Student: The target is a bacterial DUF1428 domain-containing protein: MVIVDITVVPVSTERKAAYLDFSKRMAEVYRDHGAISVVDYWQSSDAADQGDFHADGASYESGELKSIAELAGTNAEESVVVTVTTWPSREARDRGTAAVTSDPRVLETLDEDPVFDGGRVIGDSFEIAMSVQQEE

The starting binder is a nanobody: QLQLVESGGGLVQAGGSMRLSCAASGFALILAMGWHRQAPGKQRELVAKIVDDDTGYDDSVKGRFTISRDNTKNTVYLQMNSLKVEDTAVYYCAALAFSSPPIATYWGQGTQVTVSS

In silico complex, binder last:
Amino acid sequence: MVIVDITVVPVSTERKAAYLDFSKRMAEVYRDHGAISVVDYWQSSDAADQGDFHADGASYESGELKSIAELAGTNAEESVVVTVTTWPSREARDRGTAAVTSDPRVLETLDEDPVFDGGRVIGDSFEIAMSVQQEE
Amino acid sequence: QLQLVESGGGLVQAGGSMRLSCAASGFALILAMGWHRQAPGKQRELVAKIVDDDTGYDDSVKGRFTISRDNTKNTVYLQMNSLKVEDTAVYYCAALAFSSPPIATYWGQGTQVTVSS
């Protein structure tokens, strides 16, 4: 059973390049230890109209609709980053994540100026329940 | 809920000693811990780190500073001897900890160390 880890974290918008550099290096470590893929989704720079995600014809009060920014706790200088890590099985995920914790490339990041606060990460593991993809 | 709390900073005379402590709470697994410092007008730099039993030090503090840990309390210590005026800085505890991917570094609010001549 494929396992997908999804995490949500606030990142300073001005530090996007530094974050992506860090994330690419860590993604390589995860891939080396058995992850199928690692994908970062950076919150779109266009303001989301929360009405786009709700029924037509409904009216909403200011602040009534929840946004992903509110759930993540971002401020005006931050963006939400969603990371999706795909594993071929729970067993592969458990072995891979354990191996990542002892990889020198991960341990070396302690020397770096952090690009995000680990204490603000929200995440969980998921199974694929339904998937429809366009052929070709 | 996840916290790193530094203590032990303050004012000390050159040539003196001081011990910093950092207590970590709320972490399921900590991979490595260390200390960074930032002096006025300078960039933040790693001072000392500990991974299991392996320690590492910046050259400017080697032989004068010792990092150690108490695994039963998730606490790391920085013993600073033969302090010099150039050691004056804010000292930050840092922890590299496992959460769900991605792995992240956590740090505390910092503690001021001032070395007077």

Where do they meet?

Tutor: Mainly along the target's T97 to G119, a stretch of helix and loop, and at its strand residue T7. The nanobody supplies CDR3, with help from CDR1, CDR2 and the framework. Numbering is sequential along each chain, with no antibody scheme. All structures and binding outcomes here are computed, not measured.

Student: Binder I103, in CDR3, rests against the target's V100, T101 and V106. Would I103→L be a predicted upgrade?

Tutor: No, more of a wash, so isoleucine stays. This design cannot be placed reliably on the target, leaving leucine's contacts unknown.

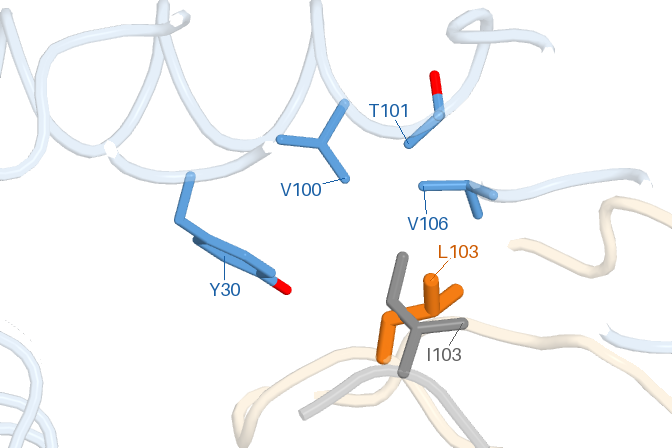
I103→L near target V100, T101 and V106, with the old side chain gray, the new one orange and target residues blue. In every panel, a dashed line is a polar contact in that particular model; the discussion ignores those that don't recur across predictions.

Student: K49, in CDR2, forms a salt bridge with target D111. Is K49→Y predicted to bind worse than the working design?

Tutor: Yes, worse. No trustworthy pose emerges, but losing the positive charge opposite D111 is a plausible cause.

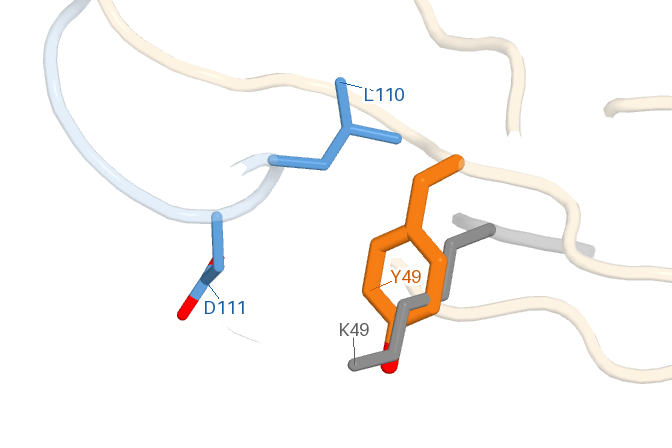
K49→Y beside target L110 and D111.

Student: CDR3's F98 touches target T97 and T101. True or false: F98→W weakens modelled binding.

Tutor: False; it barely shifts, and F98 stays. Tryptophan meets the same two threonines, so its larger ring seems to add little.

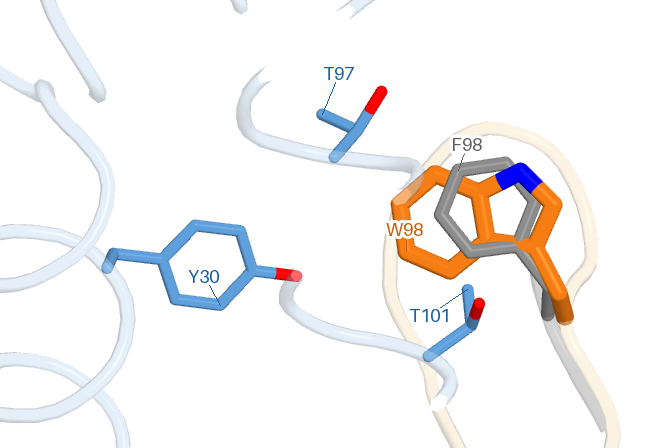
F98→W beside target T97 and T101.

Student: CDR3's P102 lies against target T7 and F116. Does P102→R weaken predicted binding?

Tutor: No, it strengthens it, and this becomes the working design. Arginine keeps both contacts and hydrogen-bonds to T7, while binder P101 now also packs against T7 but leaves target Y30. The new bond may help, as may freeing the backbone from proline's ring.

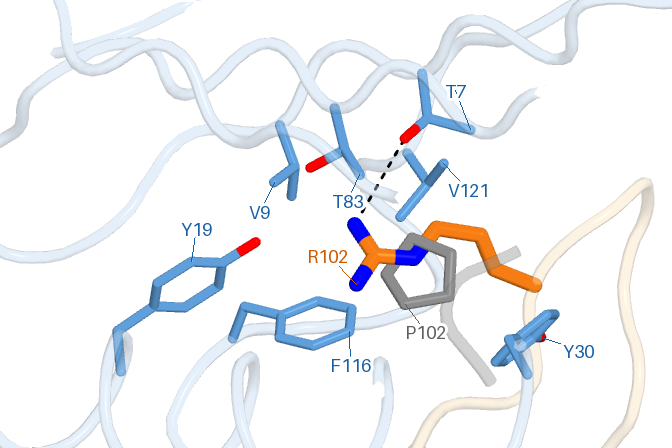
P102→R among target T7, Y30, F116 and V121.

Student: L31, in CDR1, now touches target T101 and L107. How should L31→Y rank against the working design?

Tutor: Far below it in predicted binding. Its placement is uncertain; perhaps the longer, more polar tyrosine cannot fit where leucine does.

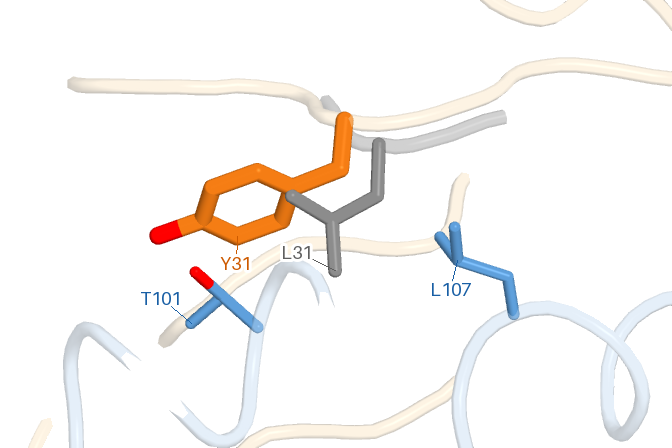
L31→Y beside target T101 and L107.

Student: CDR3's A104 contacts target F116. Suppose someone swaps in A104→F. Is that an upgrade?

Tutor: No, a predicted downgrade. The ring keeps F116 and reaches target G118 and V121, but binder L31, L96 and T105 lose contact with target L107, L110 and P114, respectively. The bulk probably nudges the rest of the interface away.

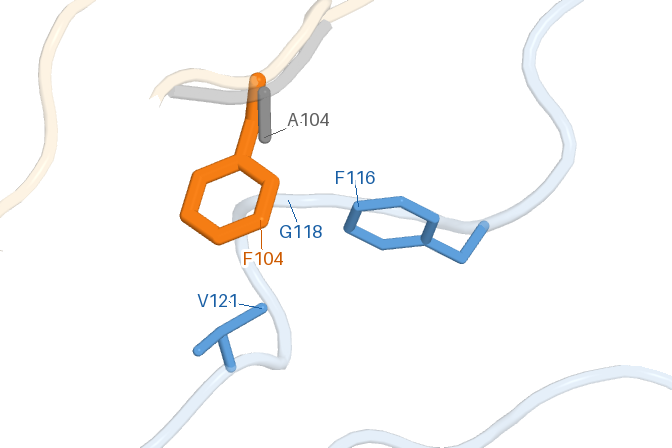
A104→F near target F116, G118 and V121.

Student: Binder K49 both touches target D111 and pairs with its charge. Is K49→N expected to bind worse?

Tutor: Yes, worse. Asparagine hydrogen-bonds to D111, and binder A32 gains contact with target L110, but a neutral amide is apparently a poor substitute for the salt bridge.

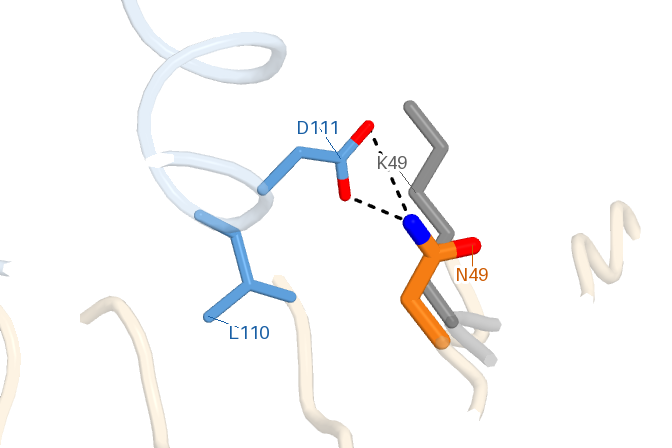
K49→N beside target L110 and D111.

Student: CDR3's L96 nestles against target V106, L107 and L110. True or false: L96→N makes a weaker binder.

Tutor: True, much weaker in the prediction, with no dependable pose. A polar amide facing three hydrophobic side chains would likely give up water without finding hydrogen-bond partners.

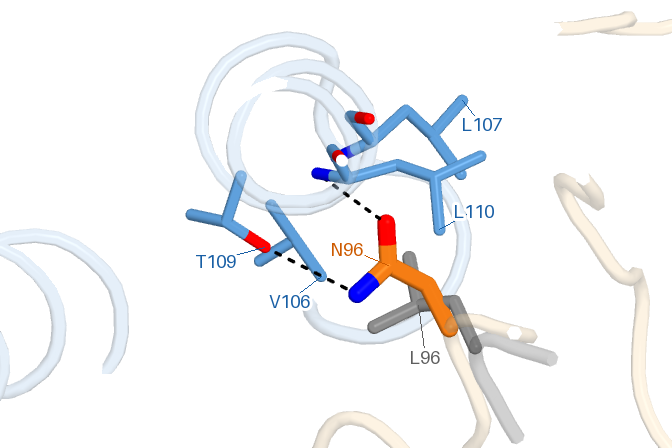
L96→N near target V106, L107 and L110.

Student: CDR3's T105 touches target P114 and shares a backbone hydrogen bond with target G118. Does T105→F weaken binding?

Tutor: No, computed binding looks unaffected, and threonine stays. Phenylalanine keeps both interactions and adds target T109, while binder L31 loses target L107. These changes may cancel.

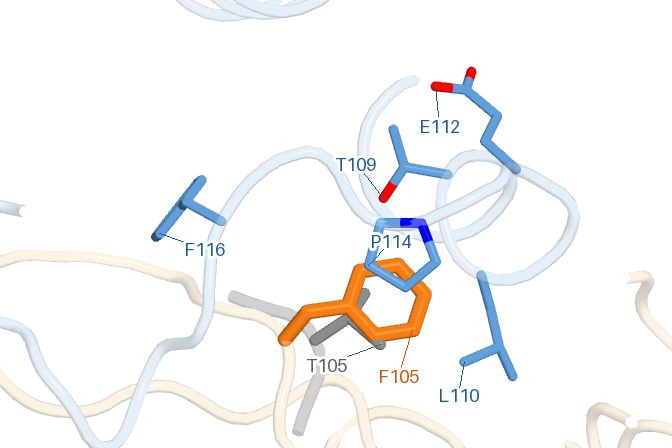
T105→F near target T109 and P114.

Student: Binder R102 contacts target T7 and F116, with a hydrogen bond to T7. Where does R102→Y rank?

Tutor: Above the working design in predicted binding, so it takes over. Tyrosine lies against target V121 instead, and binder P101 stops packing against T7. Arginine's hydrogen bond thus looks dispensable; a ring may better suit this largely nonpolar spot.

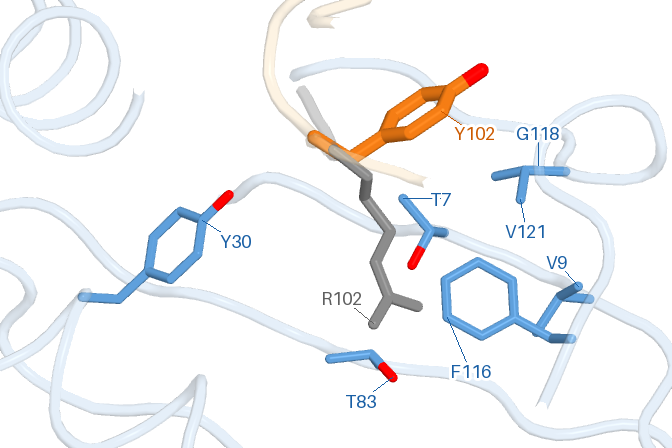
R102→Y among target T7, F116 and V121.

Student: Binder F98 still covers target T97 and T101. Would F98→N be an upgrade?

Tutor: No, the prediction is a wash, so F98 remains. Asparagine keeps only T101. Nearby contacts shuffle: binder Y102 loses target V121, for example, while binder P101 trades target D5 for T7, T83 and V121. Position 98 seems not to need a ring.

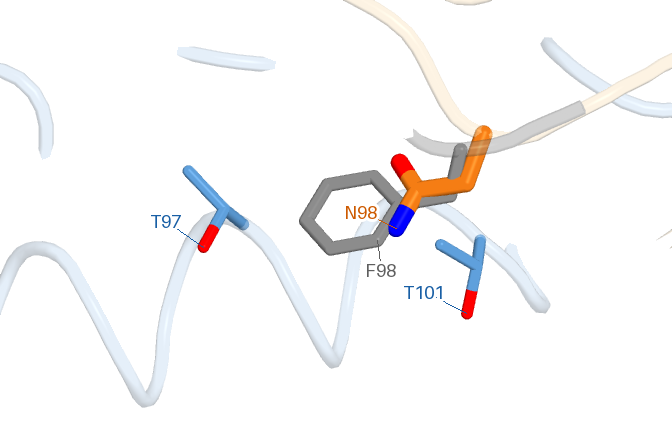
F98→N beside target T97 and T101.

Student: A32, in CDR1, only grazes target L110. Is A32→Y worse at binding than the working design?

Tutor: Yes, it is predicted to be far worse. There is no reliable pose to inspect, but alanine's scant contact need not mean there is room for a ring.

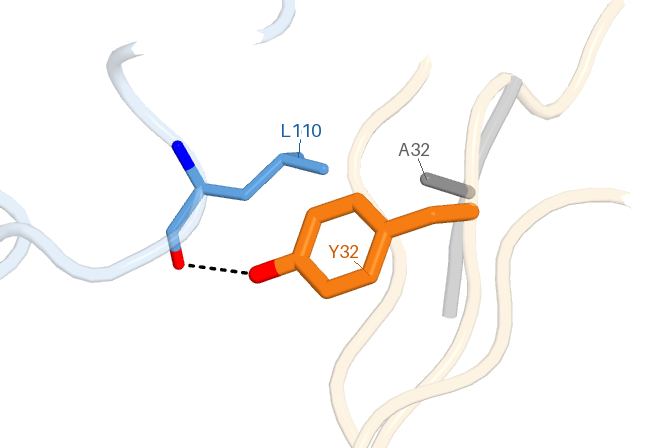
A32→Y beside target L110.

Student: Binder T105 now has just its backbone bond to target G118. True or false: T105→L weakens predicted binding.

Tutor: True, and greatly. Yet leucine keeps that bond and touches target P114, and binder K49 gains target L110, so the contacts don't explain the drop. Size alone is a doubtful answer, since phenylalanine is tolerated here, albeit in the design carrying R102.

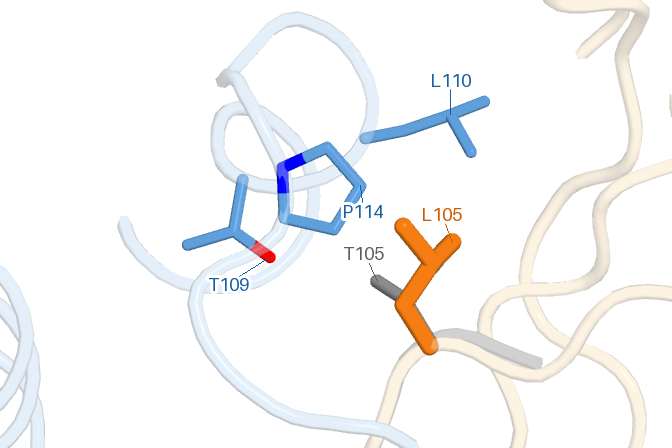
T105→L near target T109, L110 and P114.

Student: Binder K49 still holds its salt bridge to target D111. Does K49→R weaken modelled binding?

Tutor: Yes, sharply. Arginine loses D111 and merely brushes target L110, while binder H36 loses target P114. Positive charge appears insufficient; lysine's particular reach and shape probably let the bridge form.

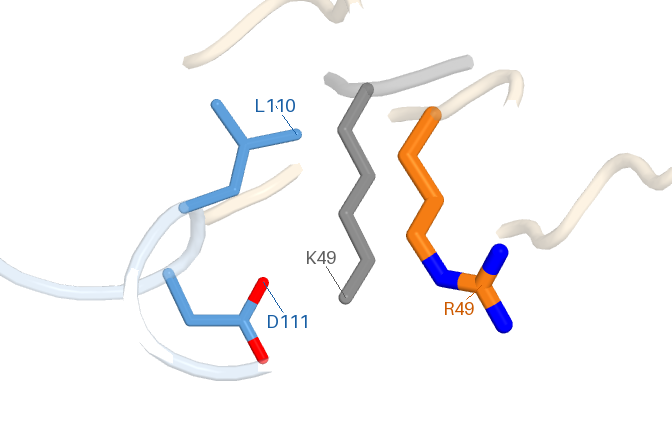
K49→R beside target L110 and D111.

Student: CDR3's P101 now touches target D5, and its backbone hydrogen-bonds to target Y30. How should P101→G rank?

Tutor: Below the working design in computed binding. Glycine only skims target D5, Y30, R93 and T97. Binder Y102 gains target T7, but binder H36 and L96 lose target P114 and L110, respectively. Proline likely provides both surface and loop stiffness.

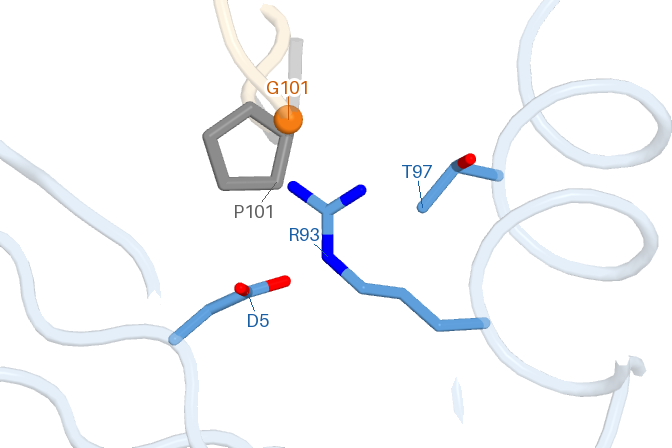
P101→G near target D5, R93 and T97.

Student: CDR3's Y106 lies over target G118 and G119. Suppose someone swaps in Y106→T. Is that an upgrade?

Tutor: No, a large predicted downgrade. Threonine hardly reaches the glycines. Binder Y102 gains a hydrogen bond to the G118 backbone, while binder H36 loses target P114. Glycines leave backbone exposed, which a flat ring probably covers better than a short, branched side chain.

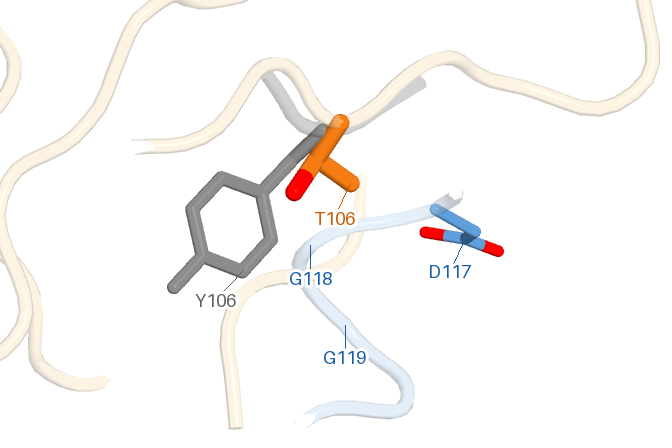
Y106→T near target D117, G118 and G119.

Student: Binder Y102 rests on target V121. Is Y102→F expected to bind worse?

Tutor: No, better, and it becomes the working design. Phenylalanine touches both target T7 and V121. Binder P101 gains target G123 and D124 while giving up its bond to target Y30. Dropping the hydroxyl may let the ring settle in without burying a polar group.

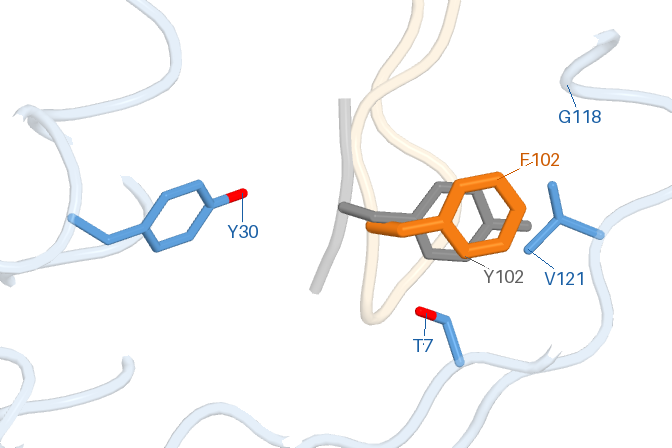
Y102→F among target T7, Y30, G118 and V121.

Student: Which design is best overall?

Tutor: The one with F102, reached through arginine and tyrosine. Its only net edit is P102→F, yet it is predicted to bind far better than the start, with a confidently modelled interface. Its sequence is: QLQLVESGGGLVQAGGSMRLSCAASGFALILAMGWHRQAPGKQRELVAKIVDDDTGYDDSVKGRFTISRDNTKNTVYLQMNSLKVEDTAVYYCAALAFSSPFIATYWGQGTQVTVSS

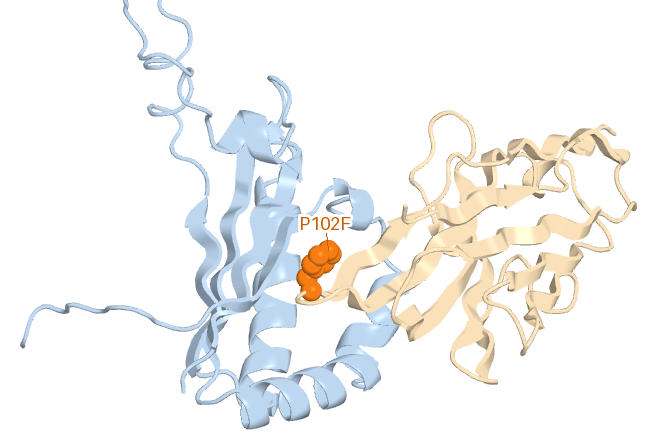
The whole final complex, with the target pale blue, the binder pale orange and the P102→F side chain as orange spheres.

Student: So what does this target want from a binder?

Tutor: The predictions favor a largely hydrophobic CDR3: phenylalanine at 102 against target T7 and V121, leucine at 96 against target V106, L107 and L110, and tyrosine's ring at 106 over target G118 and G119. They also favor proline at 101 and, in CDR2, lysine at 49 to pair with target D111.

Binder position 98 tolerates both larger and polar replacements, and 103 accepts leucine, though with an uncertain pose. Position 105 gives mixed results, making threonine the cautious choice. The predictions argue against large rings at binder 31, 32 and 104, a polar side chain at 96, trimming 101 or 106, and replacing K49, even with arginine.